# Designing a minibinder against a Bacillales short-chain dehydrogenase

Target sequence: MSENSKVALVTGGNRGVGFEMVKQLALSGYKVILTSRDPEKGHQAAQKLKELALDVSFVQMAVDQQDSVRQAAIEVNERYGRVDVLINNAGVYLDFSKELYDIR

Starting binder: HLRIILEDEEARLEITLEFPGGKYALAEFRLFLYVRREGGEEVPVEVGVQNITVNAEDEEEAREAVRLIVKAALEEAEEMVREYREALQ

Backbone model:
């Protein structure tokens, strides 16, 4: 029995394997944060999953831009307060965990 | 590391998992489609590769995340095979 919903963040989650990972995590009971460089594609992807009654939110993030990563970390911390699982799927090696830790 | 190979007559999905520390996992997915060449020879063509890292709060969480990631890769592989077949019509 799960006492609390866990939060997962998936970078590059608007299509392909990333999108499917977001879906599978949400089906398993996670609250999932989907990120995408393109806000329109990210909103569309999140909306598709919300139409399936899945708990998915979108945060815009260009993983190759340090300023974008920092702003996303601030937003995630303010809206959710925690990330229990970070899945880096976008293929860029910026450390989102470090940015999130720095604002805590 | 673990290597998992799932293969049928149309495709091969190779999954490589590494657990360098209990809370961390690395996953690599490589998808190959078999394409029939002139003369009937089937050749594997790599059509997808994805490298994924997992940072979780503890080992149990990392293992659960990996299980879900593998499931997601299987679903995506099936979708890619279907799309490829439709594109060849």
């Amino acid at each position: 029995m799960s006492e609390n919903s866990k939060v997962a963040l998936v970078t590059g989650g608007n299509r392909g394997v990333g999108f499917e990972m977001v879906k599978q995590l949400a089906l398993s009971g996670y609250k999932v944060i989907l990120t995408s460089r393109d806000p329109e594609k990210g909103h569309q992807a999140a909306q598709k999953l919300k139409e399936l009654a899945l708990d998915v939110s979108f945060v815009q993030m260009a993983v190759d831009q340090q300023d974008s990563v920092r702003q996303a970390a601030i937003e995630v911390n303010e809206r959710y307060g925690r990330v229990d699982v970070l899945i880096n799927n976008a293929g860029v090696y910026l450390d989102f965990s470090k940015e999130l830790y720095d604002i805590r | 590391h673990l290597r998992i190979i799932l293969e049928d007559e149309e495709a091969r999905l190779e999954i490589t998992l590494e657990f360098p520390g209990g809370k961390y996992a690395l996953a690599e997915f490589r998808l190959f489609l078999y394409v029939r060449r002139e003369g009937g020879e089937e050749v594997p063509v790599e059509v997808g590769v994805q490298n994924i890292t997992v940072n979780a709060e503890d080992e149990e969480e990392a293992r659960e995340a990996v299980r879900l990631i593998v499931k997601a890769a299987l679903e995506e592989a099936e979708e890619m095979v279907r799309e490829y077949r439709e594109a060849l019509q």

All structures and effects described here are computed predictions, and none comes from a binding measurement.

## A56G + E57L + E76D

The binder's Ala56 grazes target Asp84 and Val85, its Glu57 pairs backbones with Asp84, and its helical Glu76 rests on target Gly16 and Val17. The variant is disfavored by the calculation. Leu57 lies against Val85 without the backbone bond, and the shorter Asp76 hardly reaches its partners. Either loss could be responsible.

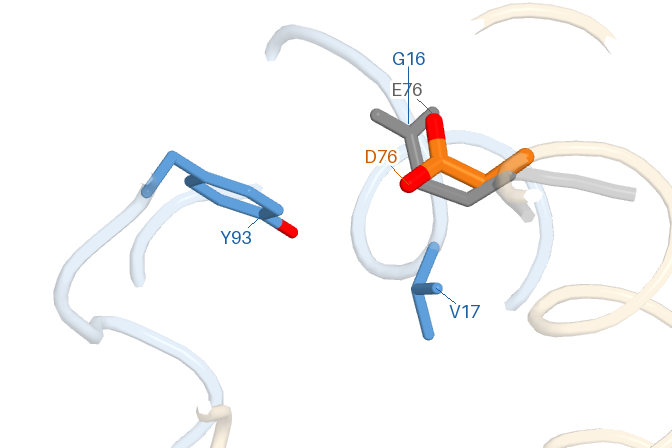
E76D near target Gly16, Val17 and Tyr93, with the old side chain in gray, the new one in orange and target residues in blue. Only one of the repeated predictions is pictured each time, with dashes for its possible hydrogen bonds; the discussion ignores those that don't recur across predictions.

## N51E + T53N + I69V

On the binder's fourth strand, Asn51 brushes target Asn88 and Asn89, and Thr53 pairs with Asn88. Helical Ile69 touches target Met21 and Ile87. Predicted binding is essentially unchanged. Val69 keeps only Met21, while Asn53 retains the pairing, as expected for a bond between backbones.

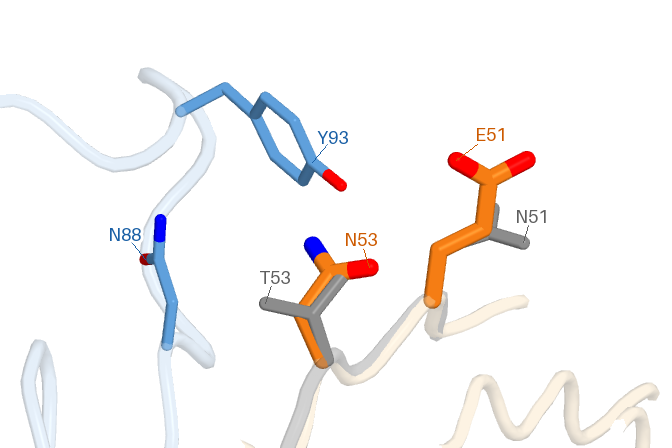
T53N and N51E beside target Asn88 and Tyr93.

## I52M + A56L + L68Q

Binder Ile52 sits against target Met21, Ala56 skims the target's strand, and Leu68 meets Leu25 and Ser28 on the target's helix. These changes are predicted to impair binding severely. No reliable placement emerges, so crowding along the strand and a polar group at a hydrophobic contact are only possible explanations.

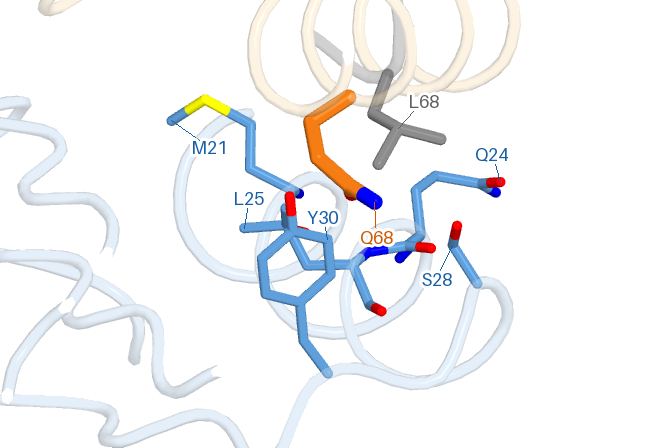
L68Q overlaid on the parent's pose, near target Met21, Gln24, Leu25 and Ser28.

## I52L + L68I + A72L

Like Ile52 and Leu68, the binder's Ala72 faces the target's helix, touching Glu20 and Met21. The predicted effect is strongly negative, and the model cannot settle on a complex. All three new residues are hydrophobic, which suggests that shape and size matter on this face.

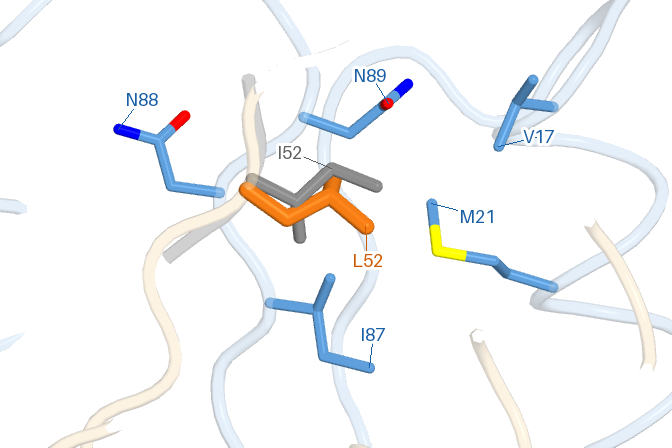
I52L overlaid on the parent's pose, near target Val17, Met21 and Ile87.

## L68M

Here only binder Leu68, the neighbor of target Leu25 and Ser28, is replaced. The modelled interaction gets weaker. Met68 keeps Leu25 but trades Ser28 for Gln24. Leucine's branched tip probably fits this spot better than a flexible, unbranched chain.

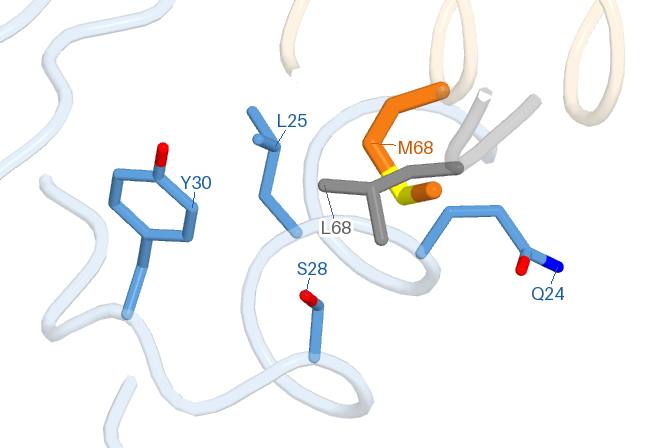
L68M among target Gln24, Leu25, Ser28 and Tyr30.

## A56H + K71L + E76S

In the binder, Ala56 lies near target Asp84 and Val85, Lys71 leans on target Gln24, and Glu76 covers Gly16 and Val17. This combination is predicted to diminish binding. Leu71 scarcely meets Gln24, Ser76 loses Gly16, and binder Glu57 no longer pairs with Asp84. Contacts gained by binder Asn55 apparently fail to compensate.

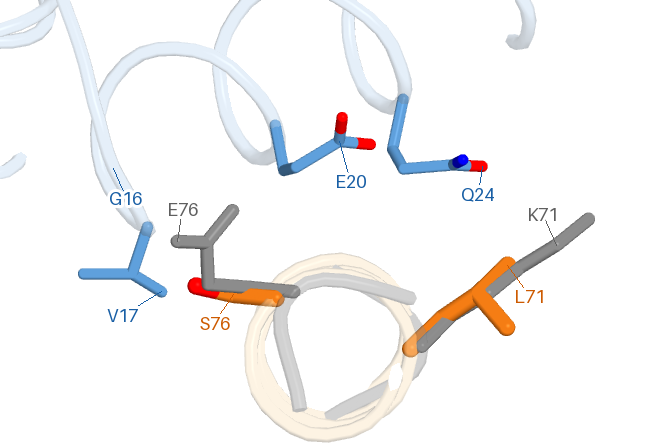
E76S and K71L facing target Gly16, Val17, Glu20 and Gln24.

## I52R + E61Q + K71Q

Binder Ile52 and Lys71 touch target Met21 and Gln24, respectively. Binder Glu61 forms a salt bridge with target Lys6, hydrogen-bonds to Tyr30 and touches Val85. The calculation disfavors the variant and leaves its placement uncertain. Putting a large cation beside Met21 and removing the salt bridge are both plausible costs.

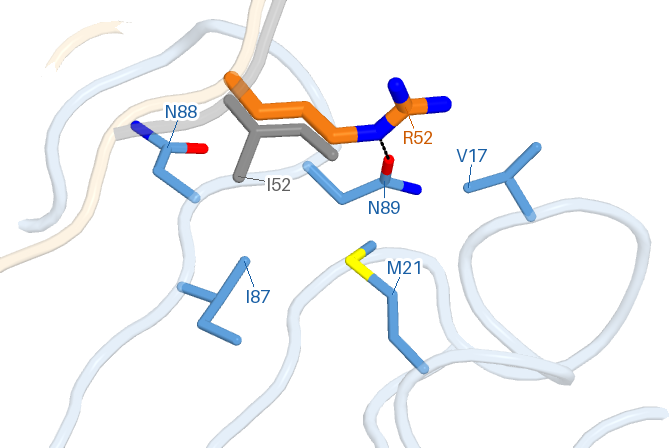
I52R with target Val17, Met21, Ile87 and Asn89.

## I52V + E57D + E75R

The binder's Ile52 contacts target Met21, its Glu57 pairs with Asp84, and its Glu75 lies against the like-charged target Glu20. The predicted effect is positive, and this variant becomes the parent sequence.

Val52 and Asp57 keep their partners. Arg75 rests on Glu20 without the repulsion, though no salt bridge appears. Binder Val49 gains backbone pairing with target Val92, and binder Gln50 gains contact with Val17 and a bond to the Ala90 backbone. The smaller valine may let the strand seat better, but its contribution cannot be separated from the charge reversal.

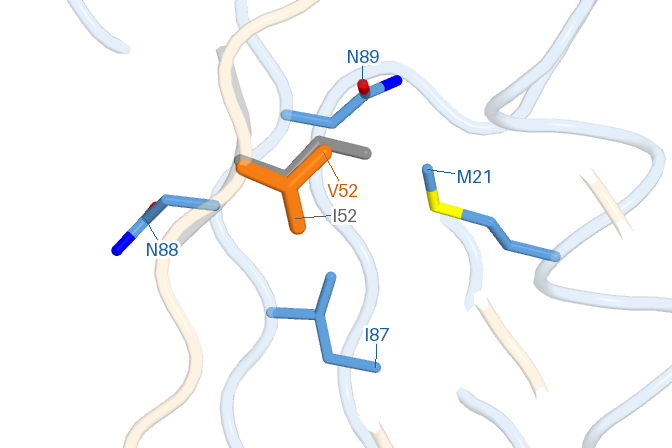
I52V beside target Met21, Ile87, Asn88 and Asn89.

## Q50I + N55D + A56E

Binder Gln50 hydrogen-bonds to target Asn89 and Ala90 while touching Val17 and Tyr93. Along the same binder strand, Asn55 pairs with target Leu86, and Ala56 is close to Asp84. The modelled interaction gets much weaker, with no dependable pose. Isoleucine cannot supply glutamine's side-chain hydrogen bonds, and the added acids may repel Asp84.

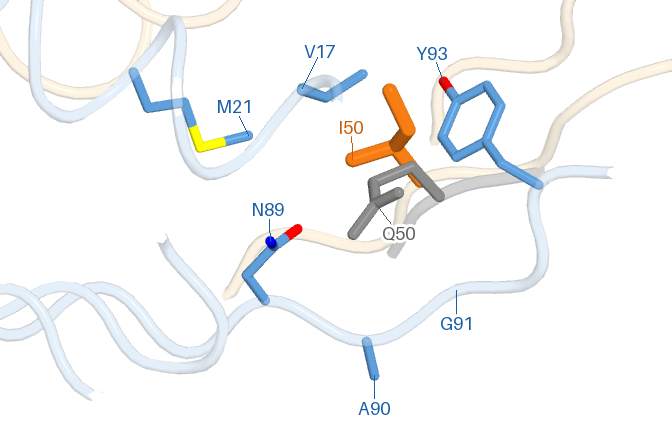
Q50I overlaid on the parent's pose, near target Val17, Asn89, Ala90 and Tyr93.

## L33D + V52L + I69M

Leu33, on the binder's third strand, touches target Phe96, while binder Val52 and Ile69 share Met21. The changes are predicted to impair binding. The pose shifts: Asp33 has no lasting partner, Leu52 moves to Val17 and Asn89, and Met69 loses Ile87. The bonds to target Val92 and Ala90 also disappear, suggesting that the strand sits less well.

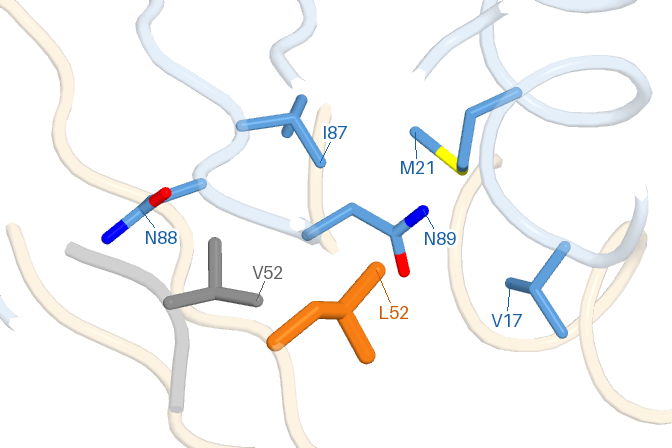
V52L among target Val17, Met21, Ile87 and Asn89.

## V47I + A73V + E76L

Binder Val47 pairs with target Leu94, Ala73 just reaches target Val17, and Glu76 lies over Gly16 and Val17. The predicted effect is neutral. Ile47 loses steady contact, Val73 remains marginal, and Leu76 keeps both partners. Position 76 therefore seems not to require a charge.

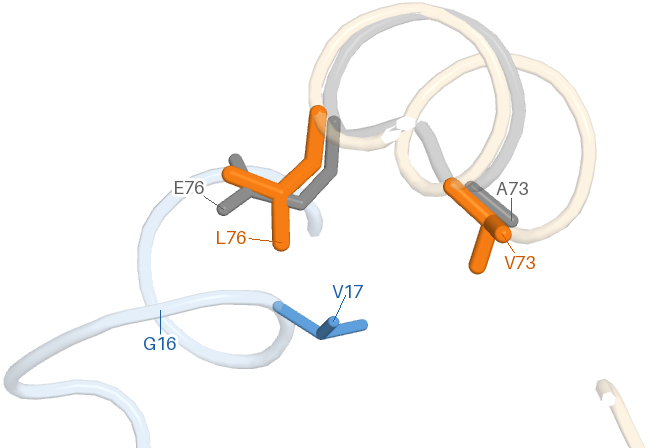
E76L and A73V next to target Gly16 and Val17.

## D57E

Asp57, in a binder loop, pairs backbones with target Asp84 despite their like charges. Restoring glutamate leaves the modelled interaction about the same, with identical contacts. The earlier gain thus probably came from I52V, E75R or both.

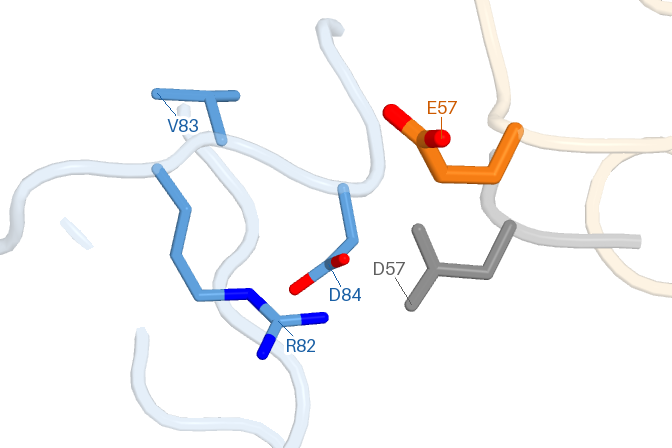
D57E near target Arg82, Val83 and Asp84.

## E83R

Glu83, late in the binder's helix, rests on target Phe96. The calculation shows no clear preference. Arg83 finds no stable partner, and the bonds to target Val92 and Ala90 lapse, as does contact with Leu100. The contacts do not explain why this costs so little.

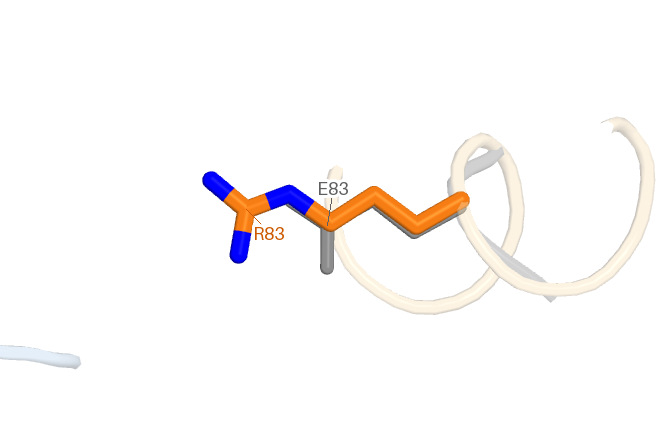
E83R, with no target residue close enough to be drawn.

## Q50N

Binder Gln50, which bonds to target Asn89 and Ala90, is shortened by one methylene. This is predicted to boost binding, and Asn50 is carried forward. It hydrogen-bonds to Asn89 and now Tyr93, giving up Ala90 while still touching Val17. Binder Val52 gains contact with Asn89, although Ile69 loses target Ile87. The shorter amide likely fits this partly polar site better.

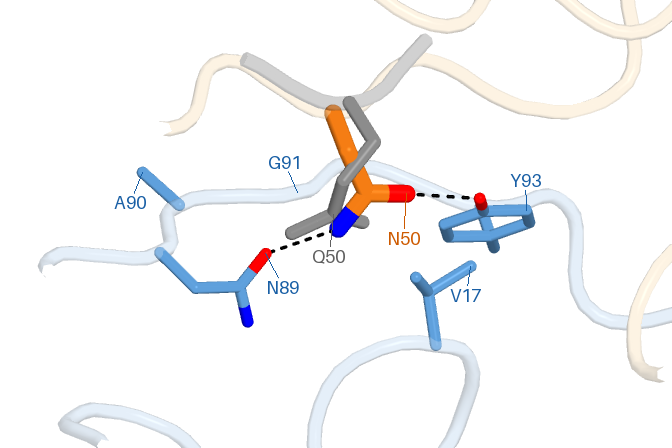
Q50N among target Val17, Asn89, Ala90 and Tyr93.

## E61P + E64I + L88M

On the binder's helix, Glu61 engages target Lys6, Tyr30 and Val85, Glu64 grazes Ser28 and Tyr30, and Leu88 touches target Arg104. The variant is heavily disfavored by the calculation. Pro61 merely touches Lys6, Ile64 loses steady contact, and Met88 only brushes Leu100. Neither position 61 nor 64 can now offer side-chain bonds to Lys6 or Tyr30, a likely cost.

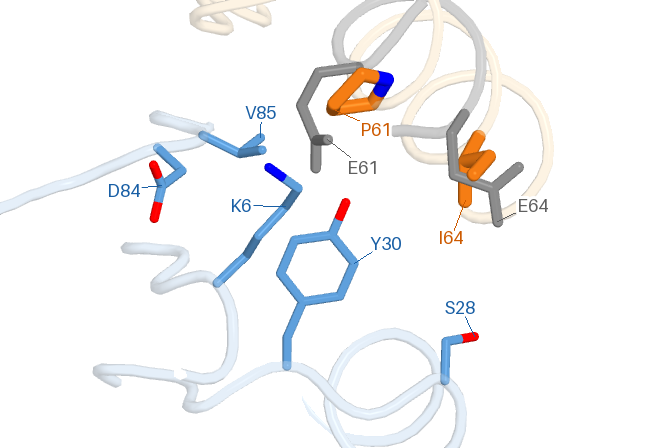
E61P and E64I near target Lys6, Ser28, Tyr30 and Val85.

## V52E + R75M + E76K

Binder Val52 contacts target Met21 and Asn89, Arg75 contacts Glu20, and Glu76 contacts Gly16 and Val17. The predicted effect is negative. All three replacements keep those partners, so chemistry may be the cause: Glu52 brings a charge against Met21, and Met75 removes the positive charge beside Glu20.

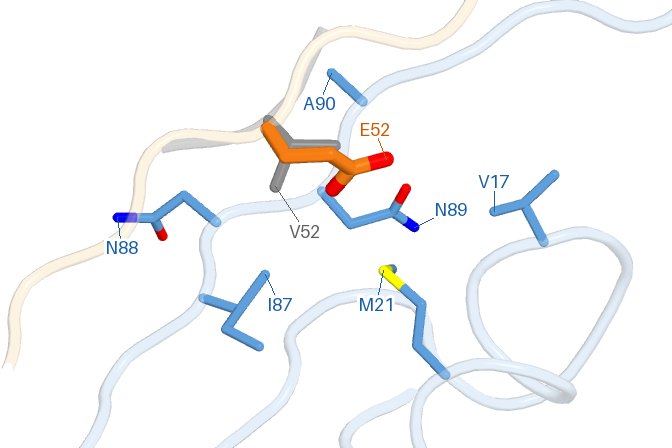
V52E among target Val17, Met21, Ile87 and Asn89.

## L68V + R75A + E76Q

These binder helix positions face the target's helix, with Leu68 on Leu25 and Ser28, Arg75 on Glu20, and Glu76 by Gly16 and Val17. The changes are predicted to diminish binding sharply. Val68 exchanges Ser28 for Gln24, the other two keep their neighbors, and distant contacts with target Leu100 and Ile103 vanish. Smaller side chains at 68 and 75 may loosen the fit between the helices.

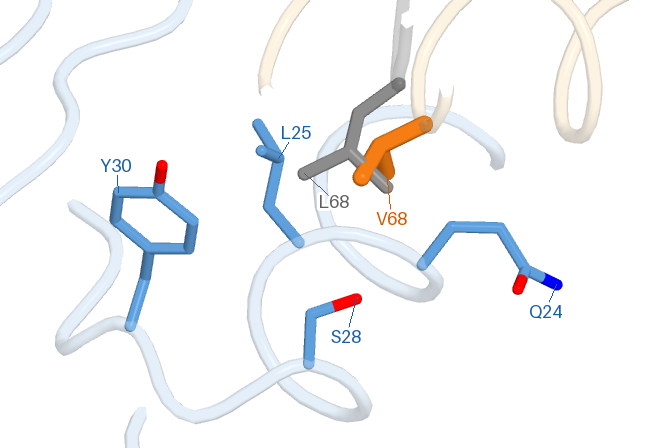
L68V facing target Gln24, Leu25, Ser28 and Tyr30.

## D8S + G22P + E61T

The binder's loop residues Asp8 and Gly22 have no regular target contact, whereas its Glu61 bonds to target Lys6 and Tyr30 and touches Val85. The variant is predicted to improve binding and becomes the parent sequence.

Thr61 hydrogen-bonds to Lys6 and keeps Val85. Binder Glu64 takes over the Lys6 salt bridge and the Tyr30 hydrogen bond, and Ala56 settles onto Val85. Threonine may make room for this arrangement. Ser8 and Pro22 stay off the interface but could help indirectly.

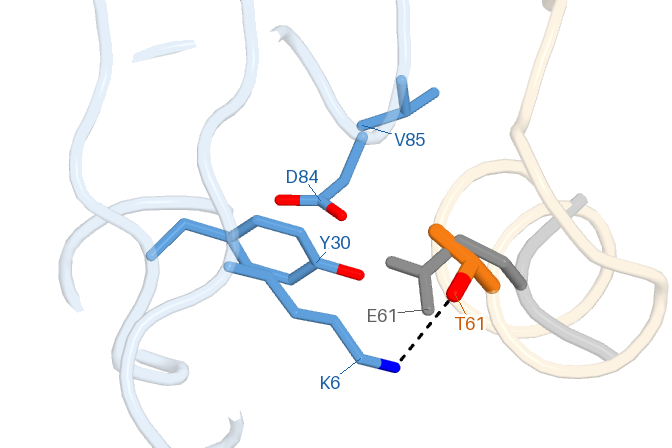
E61T with target Lys6, Tyr30, Asp84 and Val85.

## What this target wants from a binder

The best design carries D8S + G22P + Q50N + I52V + E57D + E61T + E75R. The calculation favors it far above the start and models its interface confidently.

Final binder: HLRIILESEEARLEITLEFPGPKYALAEFRLFLYVRREGGEEVPVEVGVNNVTVNADDEETAREAVRLIVKAALREAEEMVREYREALQ

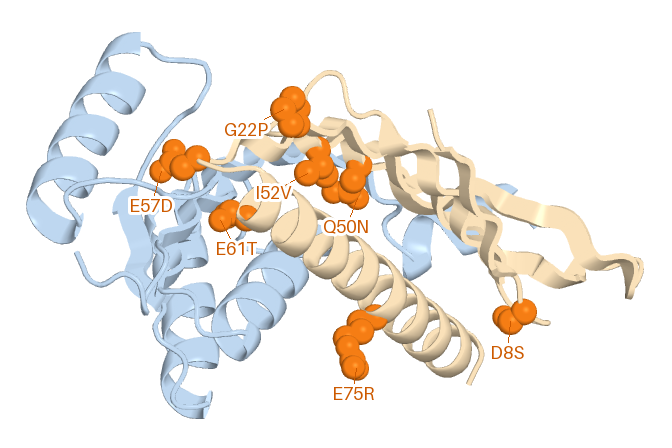
The final complex, with the target in pale blue, the binder in pale orange and changed side chains as orange spheres.

The predictions favor a binder strand paired along the target's strand, with backbone bonds from binder positions 47, 49, 51, 53, 55 and 57 to target Leu94, Val92, Ala90, Asn88, Leu86 and Asp84. Between these, they favor a short amide at 50 for target Asn89 and Tyr93, a compact valine at 52 for Met21, and alanine at 56 for Val85. Asn50 is the only gain isolated by a single change.

On the binder's helix, the preferred set is Leu68 against target Leu25, small Ala72 against Met21, and Arg75 beside Glu20. Polar Thr61 and acidic Glu64 serve target Lys6 and Tyr30. Binder Leu33, Val47, Met80 and Tyr84 add hydrophobic cover around target Phe96 and Leu100.

The predictions argue against long or charged residues at binder position 52, replacing Ala56 or Leu68, and stripping the polar groups from 61 and 64. Apart from L68M, these warnings rest on combined changes, so individual blame remains uncertain.